# Substitutions in a minibinder against a Veneridae gamma-glutamylaminecyclotransferase-like protein

Target, a gamma-glutamylaminecyclotransferase-like protein from Veneridae: MAETLYMVFMYGTLKKGQPNEYFMNSLPCVEFLGLAETCKKYPLIINRDQWNLPMLLNREEKGKAVKGEVYQVNDDSLKELDRFEGHPEFYERTEIEVELIKDSKVVRCWTYFIKDFKEDVQQEYLSHYDSTGDHGLEYDQRENDEHPSQS

Starting binder: SRERERLRRRVERYRRRAVRRTRALERRFPRNAERVRAAYRRFLRELAGARTLQEALVAAGRFNQPLILMWSGFKLNE

Folding the sequences together gives this model.
């Protein structure tokens, strides 16, 4: 019986070159399919109160078209992604359409939206995430209590 | 042997932090204690199987990220 495969769109810390790339590399069945952009606009923000975590809000046609990466994963890898993202308590996994840059093909992908976030919007929405980008809000996932909030 | 000793020290450091974080979450969100303990037990299994510092770091990240997000998610659902 053929194994079911899923497409997932990653916009944040799991992307190539971003702080949690190591997790994507640890998945038992994952294939990078290419760079993509969401067909619709969504708010992509950095949550300064939670380690500068990039978050996507499910407010269609607000914000910008979001750049990211499409991967193909099996069911076990999708379950690991759900666990890593704290689904369903923190992020909600939802299907969206994205356009692959290499050939303009539109594909349906799962992605992770922040669940029920009440934002106090004070900044421009992003079209792409880079932890070391011009925003100056580098992701801080340090494993210990040496978090800057203690100084 | 030097490498093995570094691995032992790193594993023990991660284990001690995991205990503290798990206890904090269980106290703050007692209705979710089983999910927190399940994450901790999985972490201990993965950490015990780690043969390199890289493998130990992966295990720590796979535990810390979900735990942090569970904390935030539990607050949202209060």
């Amino acid at each position: 019986m053929a194994e079911t495969l899923y497409m997932v769109f990653m916009y944040g810390t799991l992307k190539k070159g971003q702080p949690n790339e190591y997790f994507m590399n640890s998945l038992p069945c994952v294939e990078f399919l290419g760079l993509a952009e969401t067909c619709k606009k969504y708010p992509l923000i950095i949550n300064r109160d939670q380690w500068n975590l990039p978050m996507l809000l499910n407010r269609e046609e607000k914000g910008k078209a979001v750049k990211g990466e499409v991967y193909q994963v099996n069911d076990d890898s999708l379950k690991e992604l759900d666990r890593f993202e704290g689904h369903p308590e923190f992020y909600e996994r939802t299907e969206i359409e994205v356009e692959l840059i290499k050939d303009s093909k539109v594909v349906r992908c799962w992605t992770y939206f922040i669940k029920d976030f009440k934002e106090d919007v004070q900044q421009e929405y992003l079209s792409h995430y880079d932890s070391t980008g011009d925003h100056g809000l580098e992701y801080d996932q340090r494993e210990n209590d040496e978090h800057p909030s203690q100084s | 042997s030097r490498e093995r000793e570094r691995l032992r020290r790193r594993v023990e450091r991660y284990r001690r932090r995991a205990v503290r974080r798990t206890r904090a979450l269980e106290r703050r969100f007692p209705r979710n204690a089983e999910r927190v303990r399940a994450a901790y037990r999985r972490f201990l299994r993965e950490l015990a199987g780690a043969r390199t510092l890289q493998e130990a770091l992966v295990a720590a990240g796979r535990f810390n990220q979900p735990l942090i997000l569970m904390w935030s998610g539990f607050k949202l659902n209060e």

All structures and binding effects described here were predicted by computation, and none was measured.

## L76F

The starting binder served as the first reference. Its L76, on helix 3, only grazed target F90. Replacing it with phenylalanine was predicted to be deleterious. The mutant could not be placed on the target with confidence, so any explanation is tentative, but a rigid ring may fit here less easily than leucine.

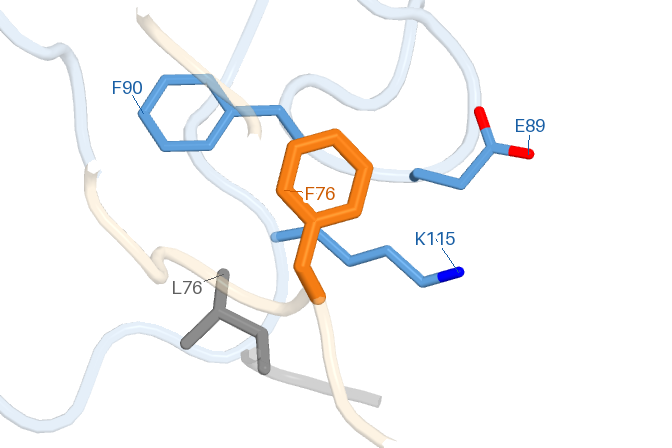
L76F laid onto the earlier design's pose, with the old side chain in gray, the new one in orange and target E89, F90 and K115 in blue. Each close-up shows one of several predicted models, with close polar atoms joined by dashes; only those that persist from model to model count as bonds in the text.

## R17K

Binder R17, on helix 1, formed a salt bridge with target E143. Substitution by lysine was predicted to be neutral, and the reference was unchanged. K17 made only marginal contact with target E143 and D145. Keeping a positive charge near this acidic loop may have mattered more than the particular salt bridge.

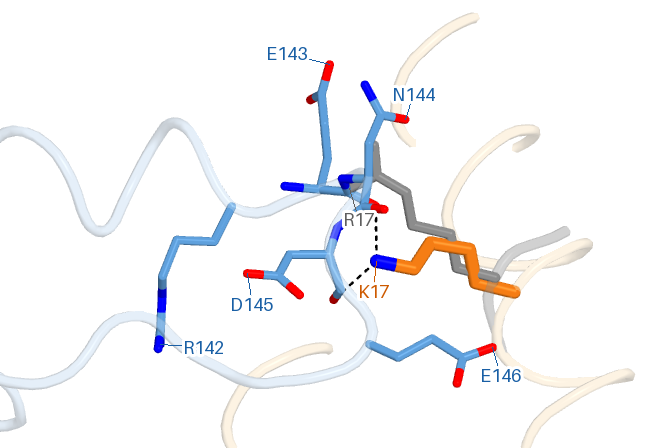
R17K beside the target segment from R142 to E146.

## L69Y

On helix 3, binder L69 packed against target E85, F90 and Y91. The calculation neither favored nor disfavored tyrosine, which was not retained. Y69 kept these partners, reached target L53 and hydrogen-bonded to E85. The pose shifted, adding contacts with target Y22, F23 and E146 but breaking the salt bridge from binder R42 to target E80. The gains and losses may have canceled.

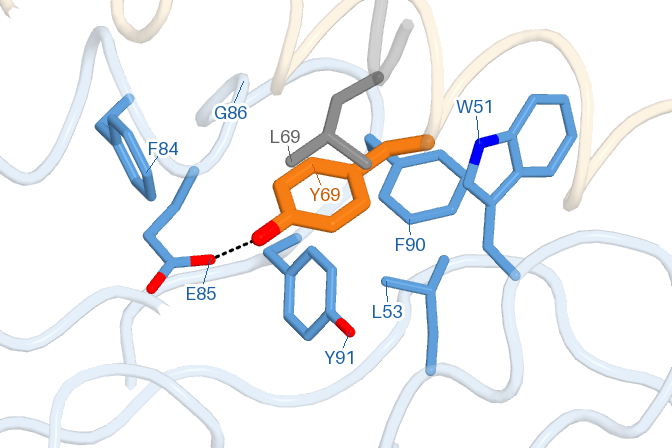
L69Y among target L53, E85, F90 and Y91.

## S72K

Binder S72, on helix 3, lay against target Q50 and hydrogen-bonded to it. Lysine was computed to be neutral, leaving the reference as it was. In a shifted pose, K72 packed against target Q50, W51 and F90 without the hydrogen bond. Its longer chain may have supplied just enough packing to offset that loss.

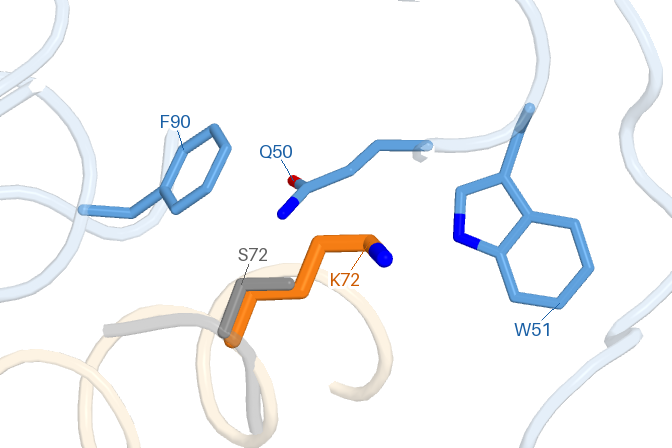
S72K with target Q50, W51 and F90.

## R21Q

Binder R21, on helix 1, rested against target E143. The change to glutamine was disfavored by the calculation, and no reliable pose emerged. Glutamine is polar but uncharged, so the mutant may have lost some of its attraction to the acidic loop around E143.

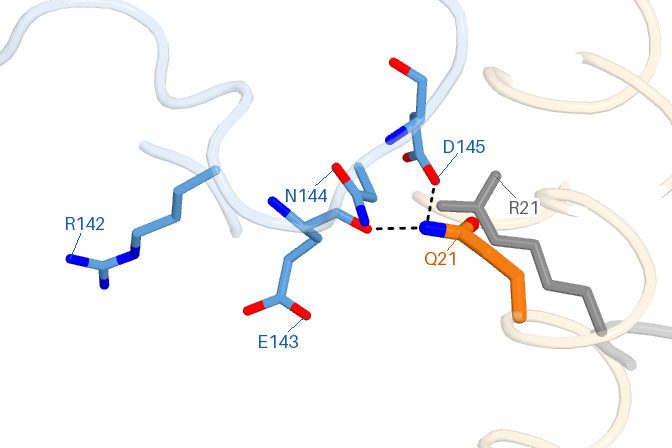
R21Q near target R142, E143, N144 and D145.

## S72Y

Binder S72, whose partner was target Q50, was next replaced by tyrosine. This substitution was predicted to be strongly beneficial, and the mutant became the reference.

Y72 still contacted target Q50, now hydrogen-bonding through its own backbone, while its side chain packed against target M55 and I114 and hydrogen-bonded to the backbone of D116. A ring tipped with a hydroxyl seemed well suited to a hydrophobic site with a polar group at its edge. The pose also shifted: binder E46 paired with target R83, binder L57 and V58 met target Y22 and F23 respectively, and binder R42 lost its salt bridge to target E80.

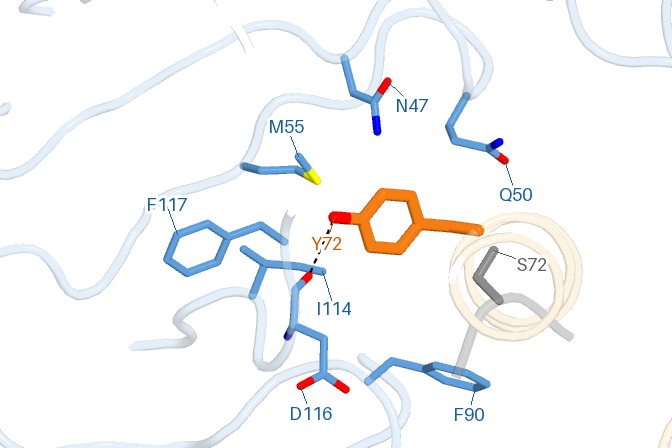
S72Y with target N47, Q50, M55, I114 and D116.

## R62Y in the S72Y background

Binder R62, on helix 3, formed a salt bridge with target E80 and packed against F23 and R83, despite sharing the latter's charge. Tyrosine was computed to be highly unfavorable. Y62 packed against target F23, R83 and F84 and made hydrogen bonds with Y22 and R83. However, the E80 salt bridge was gone, as were the hydrogen bond from binder Y72 to target D116 and the packing of binder L57 and V58 on Y22 and F23. Those losses apparently outweighed the new contacts.

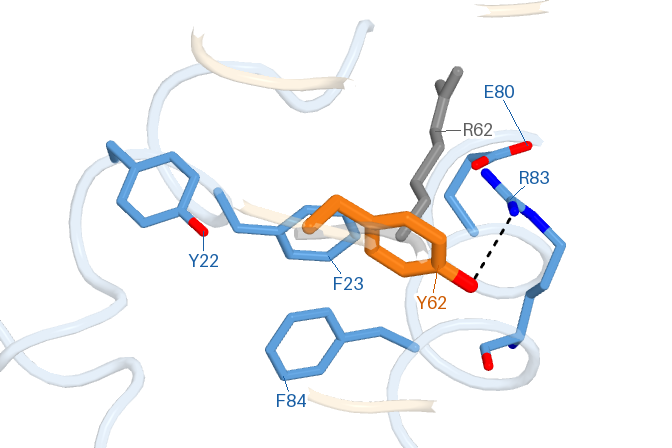
R62Y among target Y22, F23, E80, R83 and F84.

## R21Y

In the S72Y reference, binder R21 only brushed target D145. Tyrosine at this position was predicted to be deleterious, although Y21 packed against target W51 and D145 and hydrogen-bonded to W51. Like glutamine, it removed a positive charge near the acidic loop, which suggested that arginine contributed electrostatically even with little direct contact.

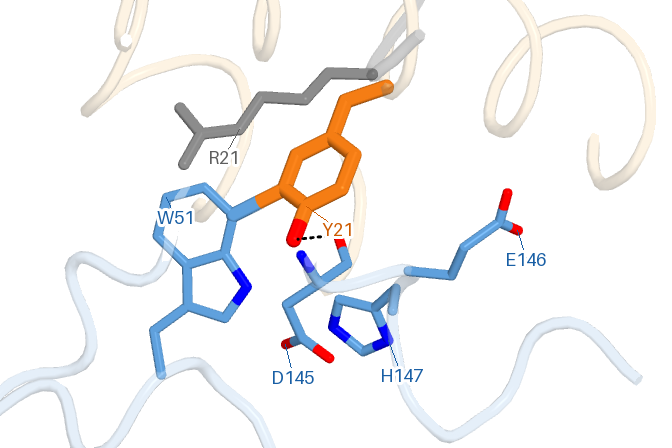
R21Y near target W51, D145, E146 and H147.

## Y72F

Binder Y72 contacted target Q50, M55 and I114 and hydrogen-bonded to the D116 backbone. Phenylalanine, which lacks only the hydroxyl, was strongly disfavored by the calculation. F72 lay against target Q50, W51 and F90 instead, and the altered pose lost the E46 salt bridge and the packing of L57 and V58 on target Y22 and F23. The hydroxyl therefore appeared to hold the ring in its site and help set the binder's orientation.

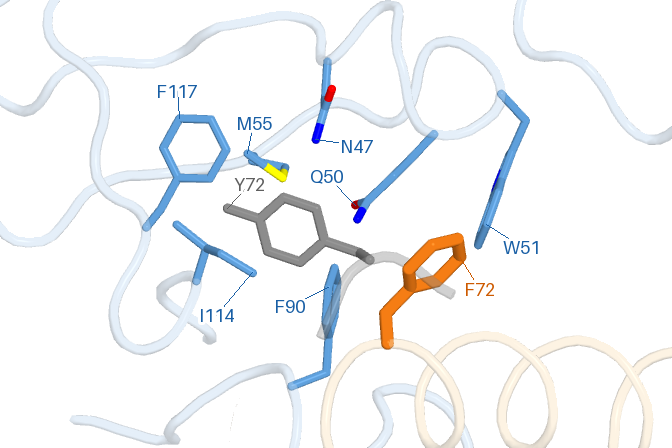
Y72F with target Q50, W51, M55, F90 and I114.

## P66T

Binder P66, within helix 3, lightly touched target R83, F84 and F90. Threonine was predicted to be markedly deleterious, and the position of the mutant on the target was uncertain. Such light contacts hardly explained the result. Proline tends to bend a helix, and that shape may have helped present the neighboring residues.

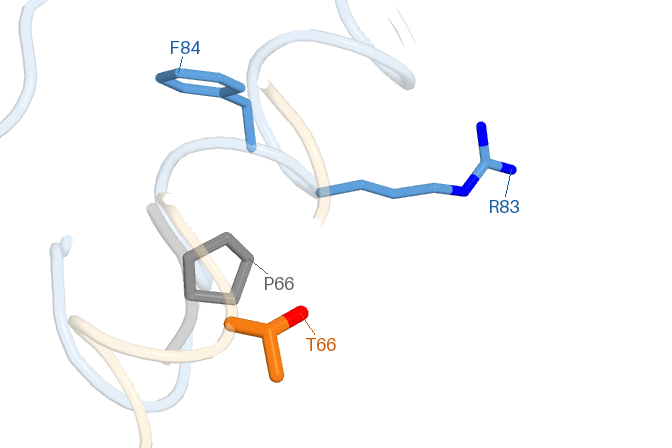
P66T beside target R83 and F84.

## T22A

Binder T22, on helix 1, had no consistent contact with the target. The calculation strongly disfavored alanine. A22 made no consistent contact either, but binder R62 no longer packed against target R83, nor binder L76 against target K118. The effect was presumably indirect, and the contacts did not reveal its cause.

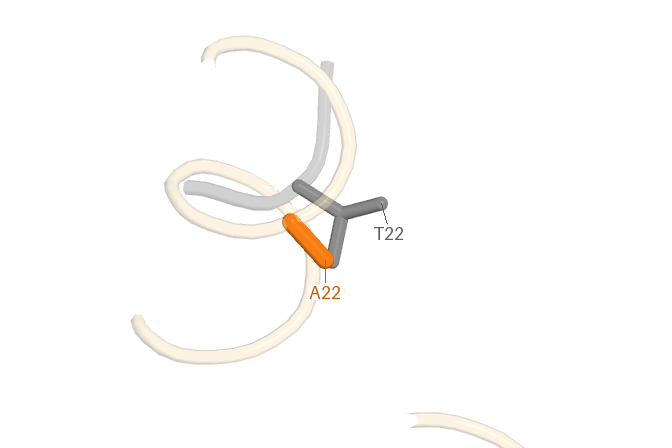
T22A, with no target residue near enough to be drawn.

## L57I

Binder L57, on helix 3, packed against target Y22. Its isomer isoleucine was computed to be very unfavorable. I57 had no persistent partner, and the shifted binder lost the E46 salt bridge and the packing of V58 on target F23 and S26, despite new hydrogen bonds elsewhere. Branching nearer the backbone may have kept the side chain from reaching Y22.

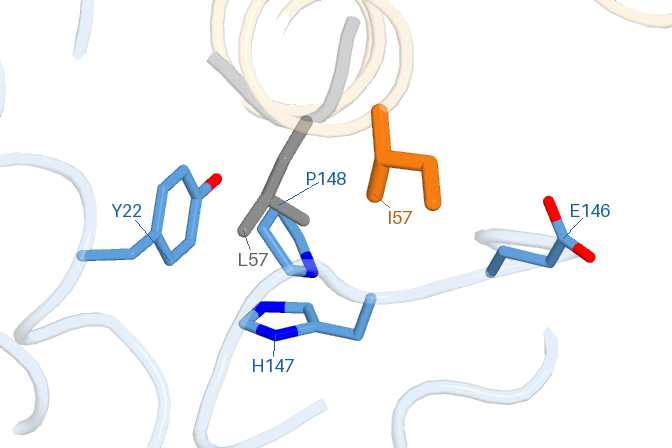
L57I with target Y22, E146, H147 and P148.

## Y72M

Binder Y72, packed against target Q50, M55 and I114 and bonded to the D116 backbone, was changed to methionine. The predicted effect was strongly deleterious. M72 settled against target Q50, W51 and F90, as lysine and phenylalanine had, and the pose shifted away from the contacts made by binder E46 and L57. A flexible hydrophobic chain apparently could not stand in for the hydrogen-bonding ring.

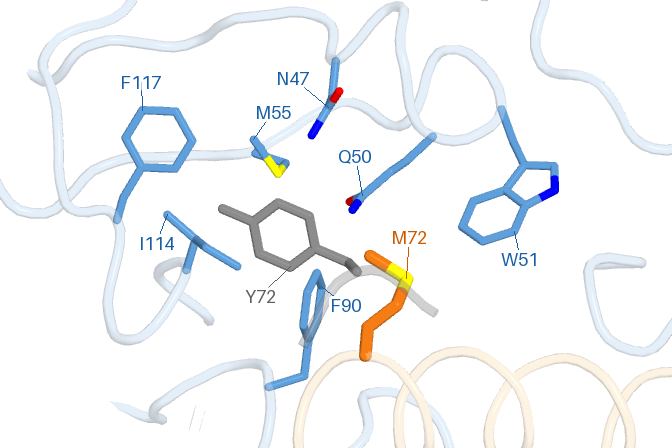
Y72M with target Q50, W51, M55, F90 and I114.

## E46M

Binder E46, on helix 2, formed a salt bridge with target R83. Methionine was computed to be highly unfavorable and gave no dependable model of the complex. Binder R42 and R62 also lay near target R83, so the glutamate may have been needed to balance this cluster of positive charges.

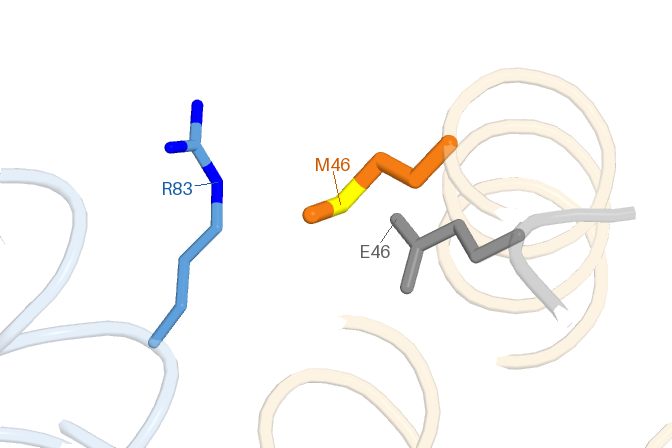
E46M beside target R83.

## V58I

Binder V58, on helix 3, packed against target F23 and S26. The slightly larger isoleucine was disfavored by the calculation. I58 kept both partners, and binder R21 and I68 gained contacts elsewhere, so the contacts did not account for the outcome. The site may simply suit the smaller side chain.

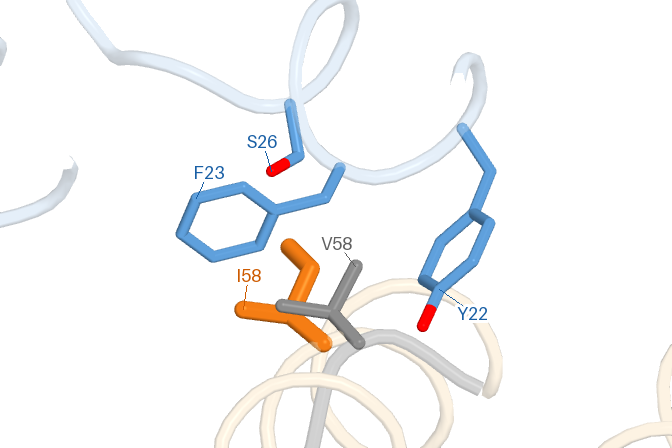
V58I with target Y22, F23 and S26.

## G73K

Binder G73, on helix 3, made only glancing contact with target F90. Lysine was predicted to be beneficial, and S72Y/G73K became the reference.

K73 packed against target F90, hydrogen-bonded to the E89 backbone and formed a salt bridge with D116. Its hydrocarbon stem and charged tip seemed to match an aromatic residue flanked by acidic ones, and replacing glycine may also have steadied the helix. Elsewhere, binder R21 paired with target D140, and binder L67 and I68 reached target W51 and L53 respectively, while some packing on target F23, S26 and Q50 was lost.

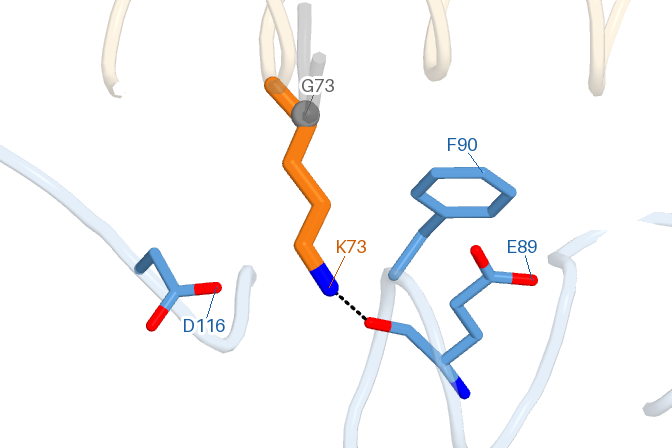
G73K with target E89, F90 and D116.

## R62Y in the S72Y/G73K background

In this reference, binder R62 still formed a salt bridge with target E80 and packed against R83. Tyrosine was computed to be strongly unfavorable. Y62 packed against target F23, R83 and F84 and hydrogen-bonded to the R83 backbone, while binder L67 and L69 lost contact with target W51 and L53 respectively. The E80 salt bridge disappeared in both backgrounds, which made its loss a likely common cause.

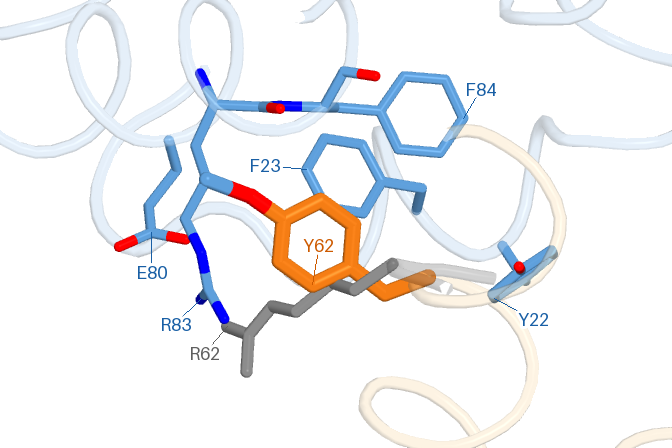
R62Y in the S72Y/G73K background, among target Y22, F23, E80, R83 and F84.

## M70L

Binder M70, on helix 3, packed against target F90. Leucine was predicted to be highly deleterious. L70 made no lasting contact, and the displaced binder lost salt bridges from R20, R21 and E46 to target E143, D140 and R83 respectively. The longer, unbranched methionine was probably better able to reach F90.

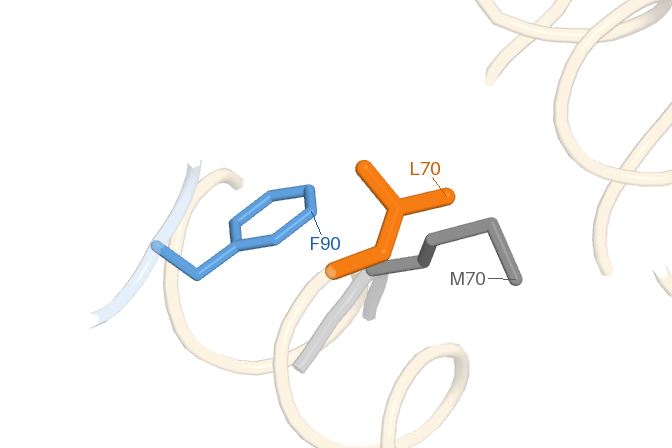
M70L beside target F90.

## Final design and target preferences

The best design was S72Y/G73K. It was strongly favored over the starting binder by the calculation, and its interface was predicted with confidence.

Final binder: SRERERLRRRVERYRRRAVRRTRALERRFPRNAERVRAAYRRFLRELAGARTLQEALVAAGRFNQPLILMWYKFKLNE

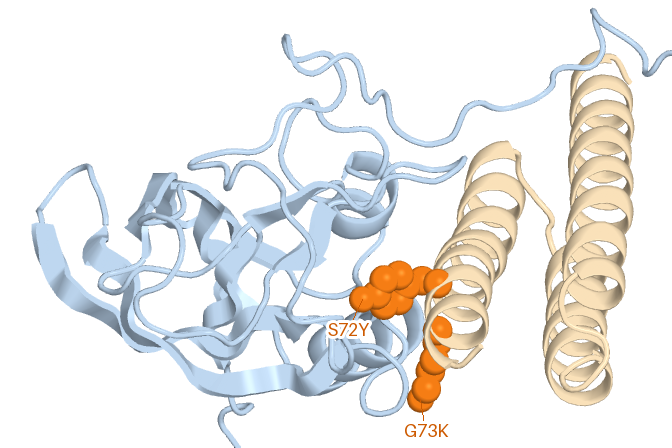
The final complex, with the target in pale blue, the binder in pale orange and the side chains that differ from the start as orange spheres.

The predictions favored an interface carried mainly by binder helix 3. Position 72 called for tyrosine, with its ring against target M55 and I114 and its hydroxyl bonded to the D116 backbone. Position 73 favored lysine, lying across target F90 and pairing with D116. Among the hydrophobic positions, L57 against target Y22, V58 against F23 and M70 against F90 were each preferred to a close analog, whereas position 69 tolerated leucine or tyrosine in the starting background. Binder L67, I68 and W71 covered target W51 but were not varied.

Around this core, the predictions favored complementary charges: glutamate at binder position 46 for target R83, arginine at 62 for target E80, and arginine at 21 facing the acidic loop from D140 to D145. Arginine and lysine served about equally at 17.

The changes to avoid, according to the calculations, were removing the Y72 hydroxyl, neutralizing positions 21, 46 or 62 even in exchange for more packing, and enlarging L76 to phenylalanine. Binder P66 and T22 were also best left in place, although they had little or no direct contact with the target.